Researcher: A tryptophan on a helix marks this site on the target, a cell filamentation protein. The binder is a nanobody.

Target sequence: MTANPFQEPEGATPLSPEYVKGLMPTWVATRADLNAVEQENIARAIAWASANRGLSSLPSLMAERSIKMLHARMFADVWKWAGRYRQHDTNMGTNWPYISGQVRDLLEDVLVQVSDIENLPWSADELAVRFHHRLVVIHPFPNGNGRHSRLAADLLVQALGMPAFAWGSENLNRPGEARRAYLDALRTADNSYDYRPLTEFARS

Starting nanobody: EVQLVESGGGLVQPGRSLTLSCAASGFTFSDASMGWYRQAPGKQRELVAAIGTKGAYYADSVKGRFTISRDNAKNSIYLQMNSLRPEDTALYYCAASLDDDDFAYWGQGTQVTVSS

How do they meet?

Modeller: All structures and binding effects here are computed, with nothing measured in an assay. The binder's CDR2 lies against the target's Gln87, Trp96 and Pro97, while CDR3 reaches the target's Glu64, Lys68 and Arg104. Numbering is sequential rather than by an antibody scheme. Each trial alters the best design so far, called the reference.

Researcher: If Tyr57→Phe goes into the binder, is the complex more or less stable?

Modeller: About equally stable, by prediction. Either ring at this CDR2 position rests against the target's Asn95, Trp96, Pro97 and Tyr98, so the hydroxyl seems to add little here. The starting design remains the reference.

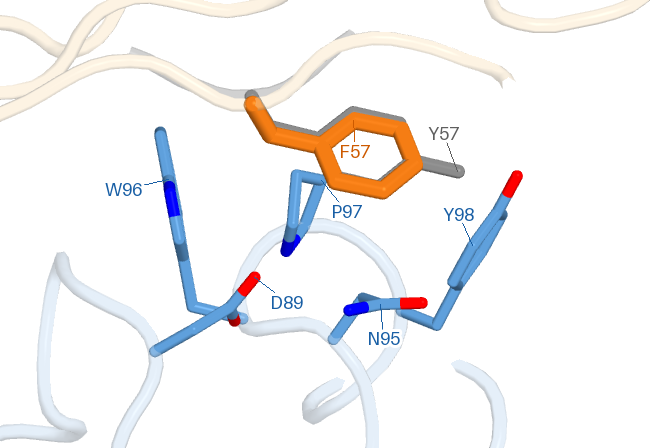
Tyr57→Phe, with the old side chain gray, the new one orange and target residues, including Asn95 to Tyr98, blue. Only one of the repeated predictions is pictured each time, with dashes for its possible hydrogen bonds; the text goes by what most predictions agree on, which may be fewer bonds.

Researcher: Is Asp101→Arg deleterious to binding?

Modeller: No, it is predicted to be highly advantageous. This CDR3 aspartate forms a salt bridge with target Lys68, but also sits near the negative target Glu64. Arginine gives up the bridge and leans on target Ser100, and binder Asp99 loses its backbone hydrogen bond to Lys68. Relief of charge repulsion in this very acidic loop probably outweighs those losses. This design becomes the reference.

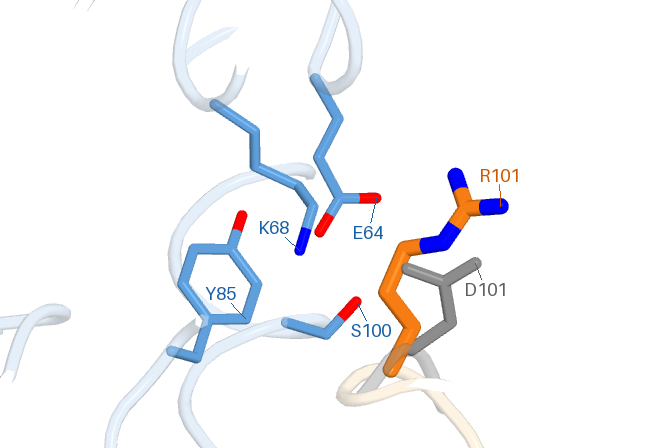
Asp101→Arg beside target Glu64, Lys68, Tyr85 and Ser100.

Researcher: Does Arg101→Thr improve binding?

Modeller: No, it is modelled as roughly neutral. Threonine only grazes the target's Glu64, Lys68, Tyr85 and Ser100, yet does about as well. That suggests the earlier gain comes mostly from removing the aspartate. Arg101 stays.

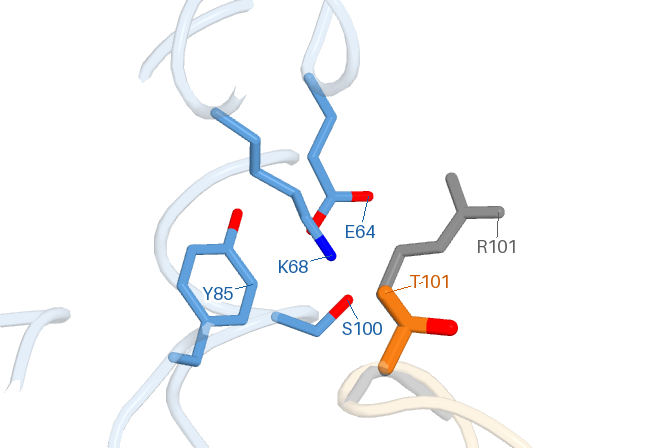
Arg101→Thr with target Glu64, Lys68, Tyr85 and Ser100.

Researcher: Does Ser33→Leu tend to improve or spoil binding?

Modeller: It spoils predicted binding badly. In the reference, this CDR1 serine touches target Trp96. Leucine touches both Trp96 and target Gln87, and binder Lys54 also gains contact with Gln87. The added contacts don't explain the loss, though a bulky hydrophobic group may sit poorly beside the polar glutamine.

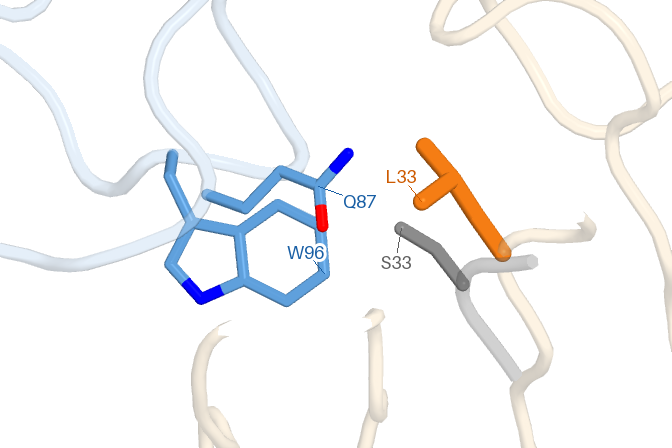
Ser33→Leu next to target Gln87 and Trp96.

Researcher: Would Ile51→Phe make the complex more or less stable?

Modeller: Much less stable, the model predicts. Ile51 in CDR2 hardly reaches target Trp96, and with phenylalanine the binder has no reliable placement. This position usually faces a nanobody's core, so the larger ring may distort the loop from behind.

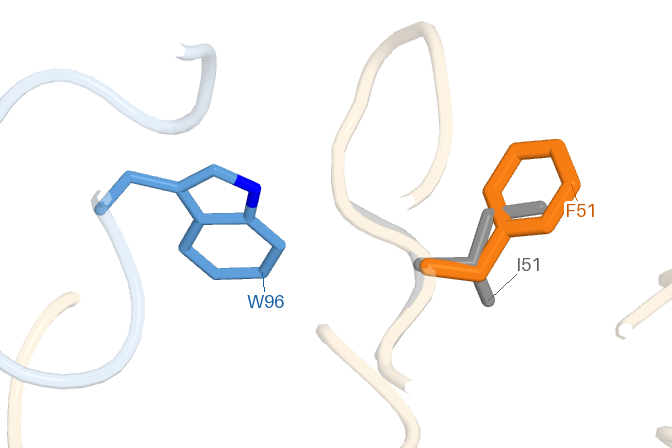
Ile51→Phe near target Trp96.

Researcher: Is Asp31→Glu harmful to binding?

Modeller: No, it is expected to be neutral. Neither acid at this CDR1 position keeps a consistent contact with the target, which probably explains why the extra length goes unnoticed. The reference keeps Asp31.

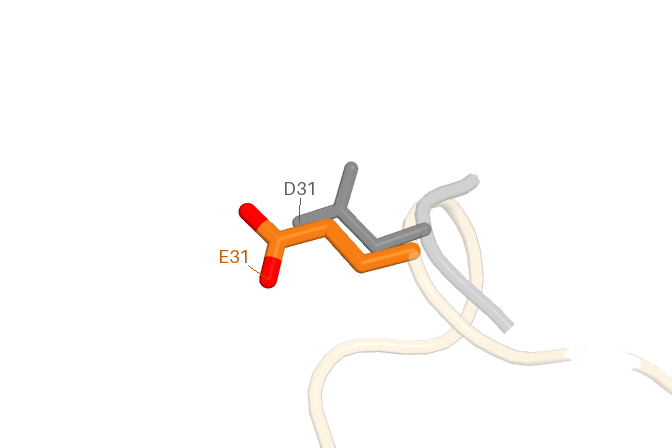
Asp31→Glu, with no target residue close enough to draw.

Researcher: Does Tyr57→Trp improve binding?

Modeller: No, it makes predicted binding far worse. Tryptophan still meets the target's Asn95, Pro97 and Tyr98, but loses the contact with Trp96 and the hydrogen bond that tyrosine makes to Tyr98 in this reference. Binder Lys54 also leaves target Tyr19, although binder Asp99 regains its bond to target Lys68. Since phenylalanine is tolerated without a hydroxyl, the double ring's size or shape is the likelier problem.

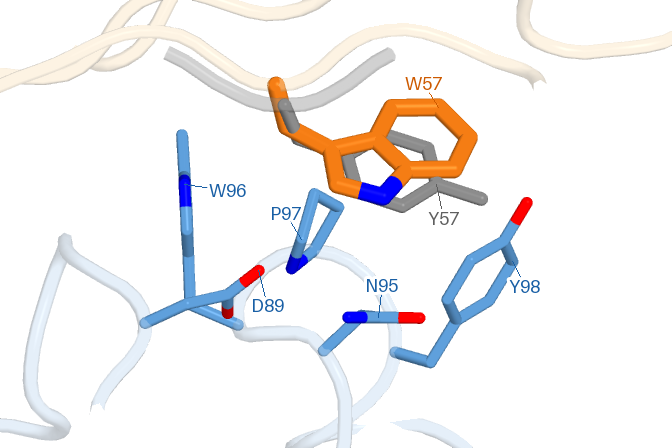
Tyr57→Trp against target Asn95, Trp96, Pro97 and Tyr98.

Researcher: Is Gly55→Val likely to help or spoil binding?

Modeller: It is predicted to spoil it severely. This CDR2 glycine just brushes the target's Gln87 and Trp96, and the valine variant cannot be positioned with confidence. Glycine allows backbone angles that a branched residue resists, and the turn may need them.

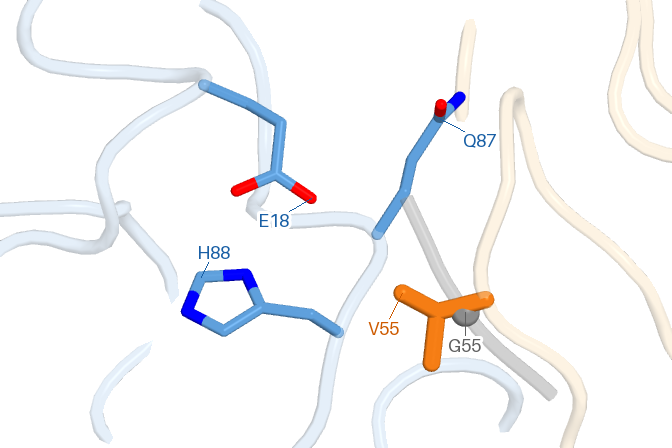
Gly55→Val with target Glu18, Gln87 and His88.

Researcher: With Phe103→Leu, is the complex more or less stable?

Modeller: Far less stable, as computed. Phe103 in CDR3 makes only glancing contact with target Pro97, too little to explain the loss, and the leucine variant's placement is uncertain. The ring may instead support the shape of its own loop.

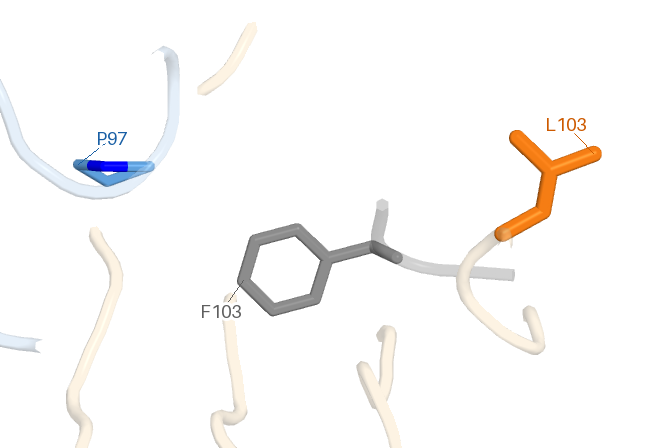
Phe103→Leu, overlaid on the earlier design's pose, near target Pro97.

Researcher: Is Gly55→Gln deleterious?

Modeller: Yes, in the prediction, though less so than valine. Glutamine reaches the target's His88 and Asp89 and hydrogen-bonds to the Asp89 backbone. Meanwhile, binder Thr53 loses a hydrogen bond to target Gln87, binder Lys54 leaves target Tyr19, and binder Tyr57 leaves target Trp96. The new contacts seem to cost the rest of CDR2 its fit, so glycine stays.

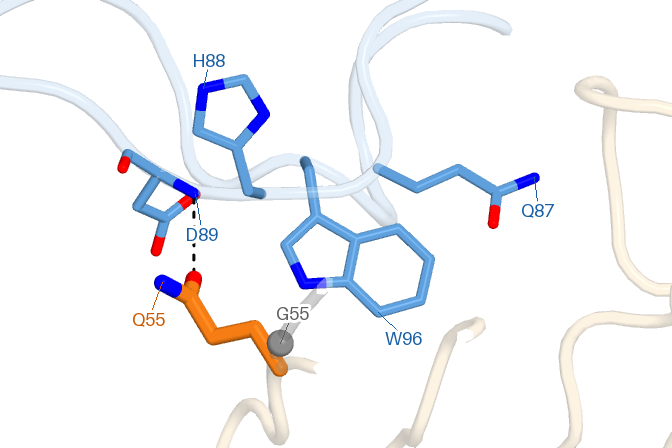
Gly55→Gln beside target Gln87, His88, Asp89 and Trp96.

Researcher: Does Ala50→Ser improve binding?

Modeller: No, modelled binding is much worse. The alanine's methyl group, in CDR2, rests on target Trp96, while serine leaves no dependable arrangement of the complex. A plausible reason is that a hydroxyl buried against that ring gives up water without finding a new partner.

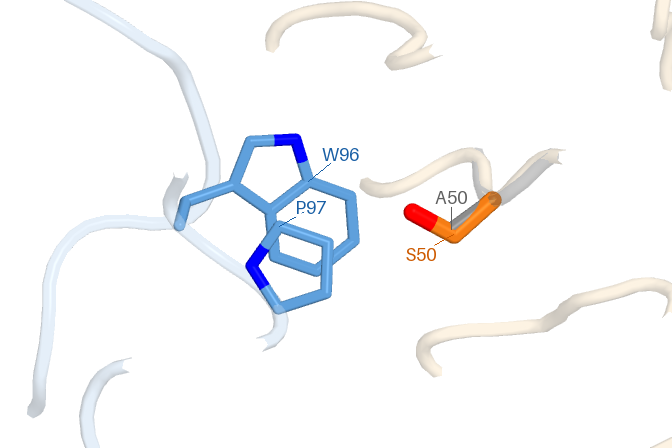
Ala50→Ser, overlaid on the earlier design's pose, with target Trp96 and Pro97.

Researcher: Does Gly52→Tyr tend to strengthen or weaken binding?

Modeller: It is expected to weaken it greatly. Gly52 in CDR2 lies just within reach of the target's Gln87 and Trp96, and the tyrosine variant finds no convincing fit. There is probably no room for a ring, so light contact need not mean spare space.

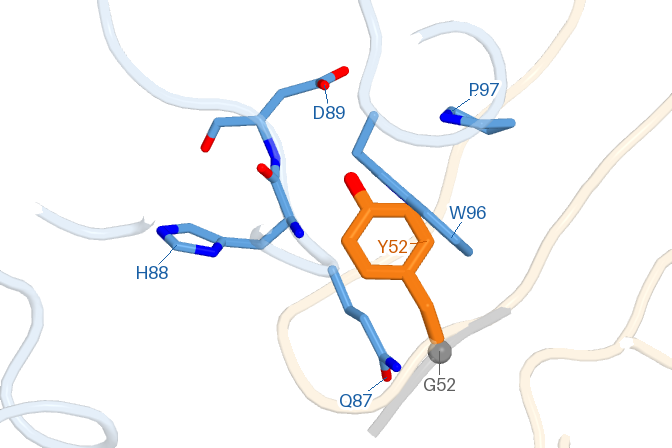
Gly52→Tyr, overlaid on the earlier design's pose, among target Gln87 to Asp89, Trp96 and Pro97.

Researcher: If Lys54→Gly goes in, is the complex more or less stable?

Modeller: More stable, by prediction. This CDR2 lysine lies against the target's Glu18, Tyr19 and His88. Glycine gives up those contacts, but its backbone hydrogen-bonds to the backbone of target Gln87. Its flexibility probably lets the two loops line up. This becomes the reference, with Arg101 carried along.

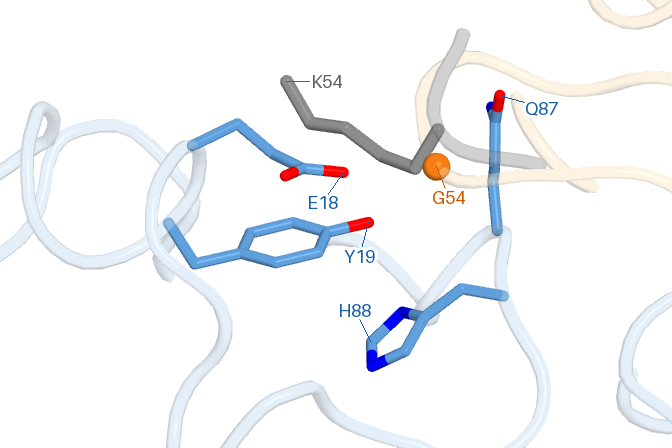
Lys54→Gly with target Glu18, Tyr19, Gln87 and His88.

Researcher: Is Asp100→Met detrimental to binding?

Modeller: Yes, the predicted loss is large. This CDR3 aspartate forms a salt bridge with target Lys68, nestles against the target's Arg84 and Tyr85, and hydrogen-bonds to the Tyr85 backbone. Methionine yields no trustworthy pose. Being longer and largely nonpolar, it presumably cannot satisfy those polar partners.

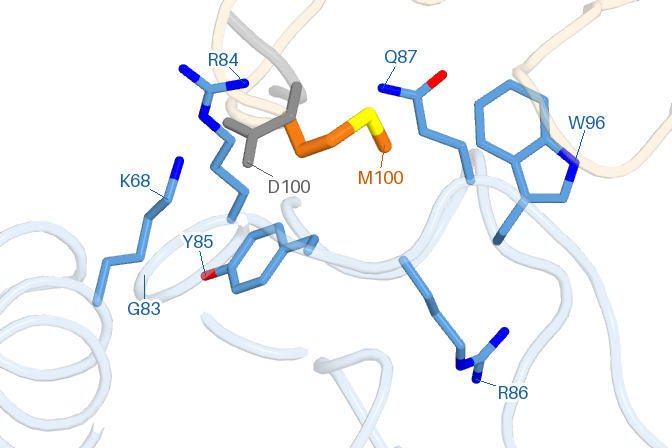
Asp100→Met near target Lys68, Arg84 and Tyr85.

Researcher: Does Tyr57→Arg improve binding?

Modeller: No, it makes computed binding far worse. Tyrosine covers the target from Asn95 to Tyr98, whereas with arginine it is unclear how the binder sits. A flexible, charged chain seems a poor substitute for a single aromatic ring on this largely hydrophobic patch.

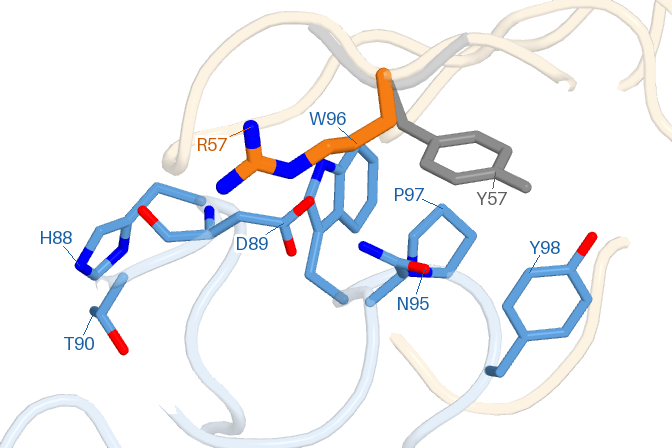
Tyr57→Arg, overlaid on the earlier design's pose, beside target Asn95 to Tyr98.

Researcher: Does Arg101→Lys tend to improve or spoil binding?

Modeller: It seems to do neither in the model. In this reference, arginine only skims the target's Glu64, Lys68 and Ser100, while lysine settles against Glu64 and Ser100 without a clear benefit. As with threonine, the position appears tolerant once the acid is gone. Arg101 stays.

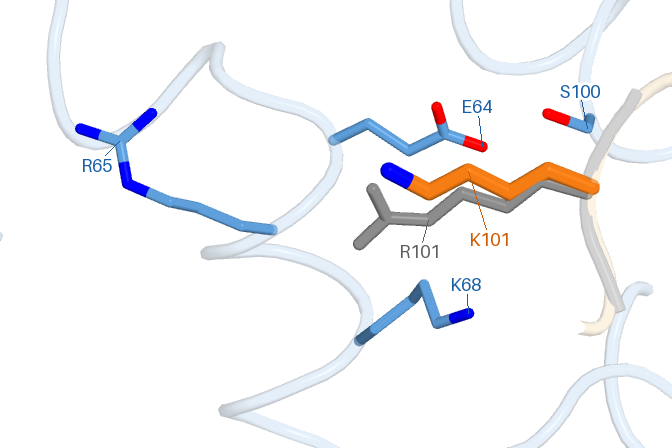
Arg101→Lys with target Glu64, Arg65, Lys68 and Ser100.

Researcher: Would Asp100→Asn leave the complex more or less stable?

Modeller: More stable, as predicted. Asparagine keeps the contacts with the target's Arg84 and Tyr85, including the bond to the Tyr85 backbone. It replaces the salt bridge to target Lys68 with hydrogen bonds from its side chain and backbone, and binder Asp102 gains a hydrogen bond to target Ser100. Taken with methionine, this suggests that compact shape and hydrogen bonding matter more here than charge. It becomes the reference.

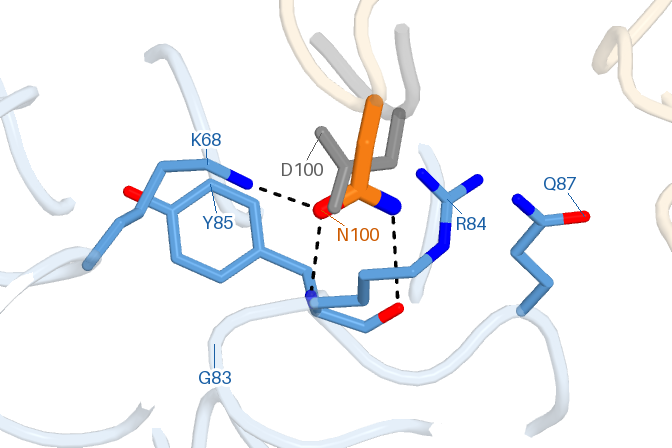
Asp100→Asn beside target Lys68, Arg84 and Tyr85.

Researcher: Which design comes out best overall?

Modeller: The one carrying Lys54→Gly + Asp100→Asn + Asp101→Arg. It is predicted to bind far better than the start, with a confidently modelled interface in which binder Arg101 forms a salt bridge with target Glu64.

Final sequence: EVQLVESGGGLVQPGRSLTLSCAASGFTFSDASMGWYRQAPGKQRELVAAIGTGGAYYADSVKGRFTISRDNAKNSIYLQMNSLRPEDTALYYCAASLDNRDFAYWGQGTQVTVSS

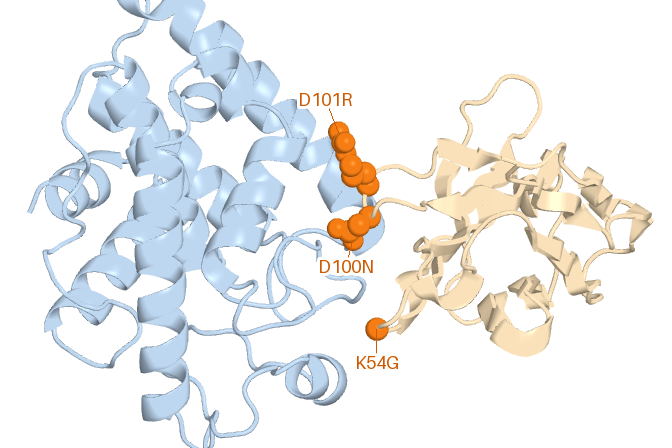
The whole final complex, with the target pale blue, the binder pale orange and the side chains that differ from the start as orange spheres.

Researcher: What does this target want from a binder?

Modeller: Around the target's Trp96, Pro97 and Tyr98, the predictions favor a close fit from binder Ser33, Ala50 and a single aromatic ring at 57. Framework Leu47 also touches this patch, though no trial varies it. Along target Gln87, they favor hydrogen bonds from binder Ser33, Thr53 and the Gly54 backbone, with glycines kept at 52 and 55.

In CDR3, they favor a short polar residue at 100, asparagine over aspartate, to meet target Lys68 and the Tyr85 backbone. At binder position 101, arginine, lysine and threonine serve about equally. Binder Asp102, also unvaried, pairs with target Arg104.

The predictions argue against aspartate at 101 near target Glu64, added bulk at binder positions 33, 51, 52 and 55, a hydroxyl at 50, tryptophan or arginine at 57, and methionine at 100. They also favor keeping the binder's Ile51 and Phe103, which scarcely meet the target but may hold the binding loops in shape.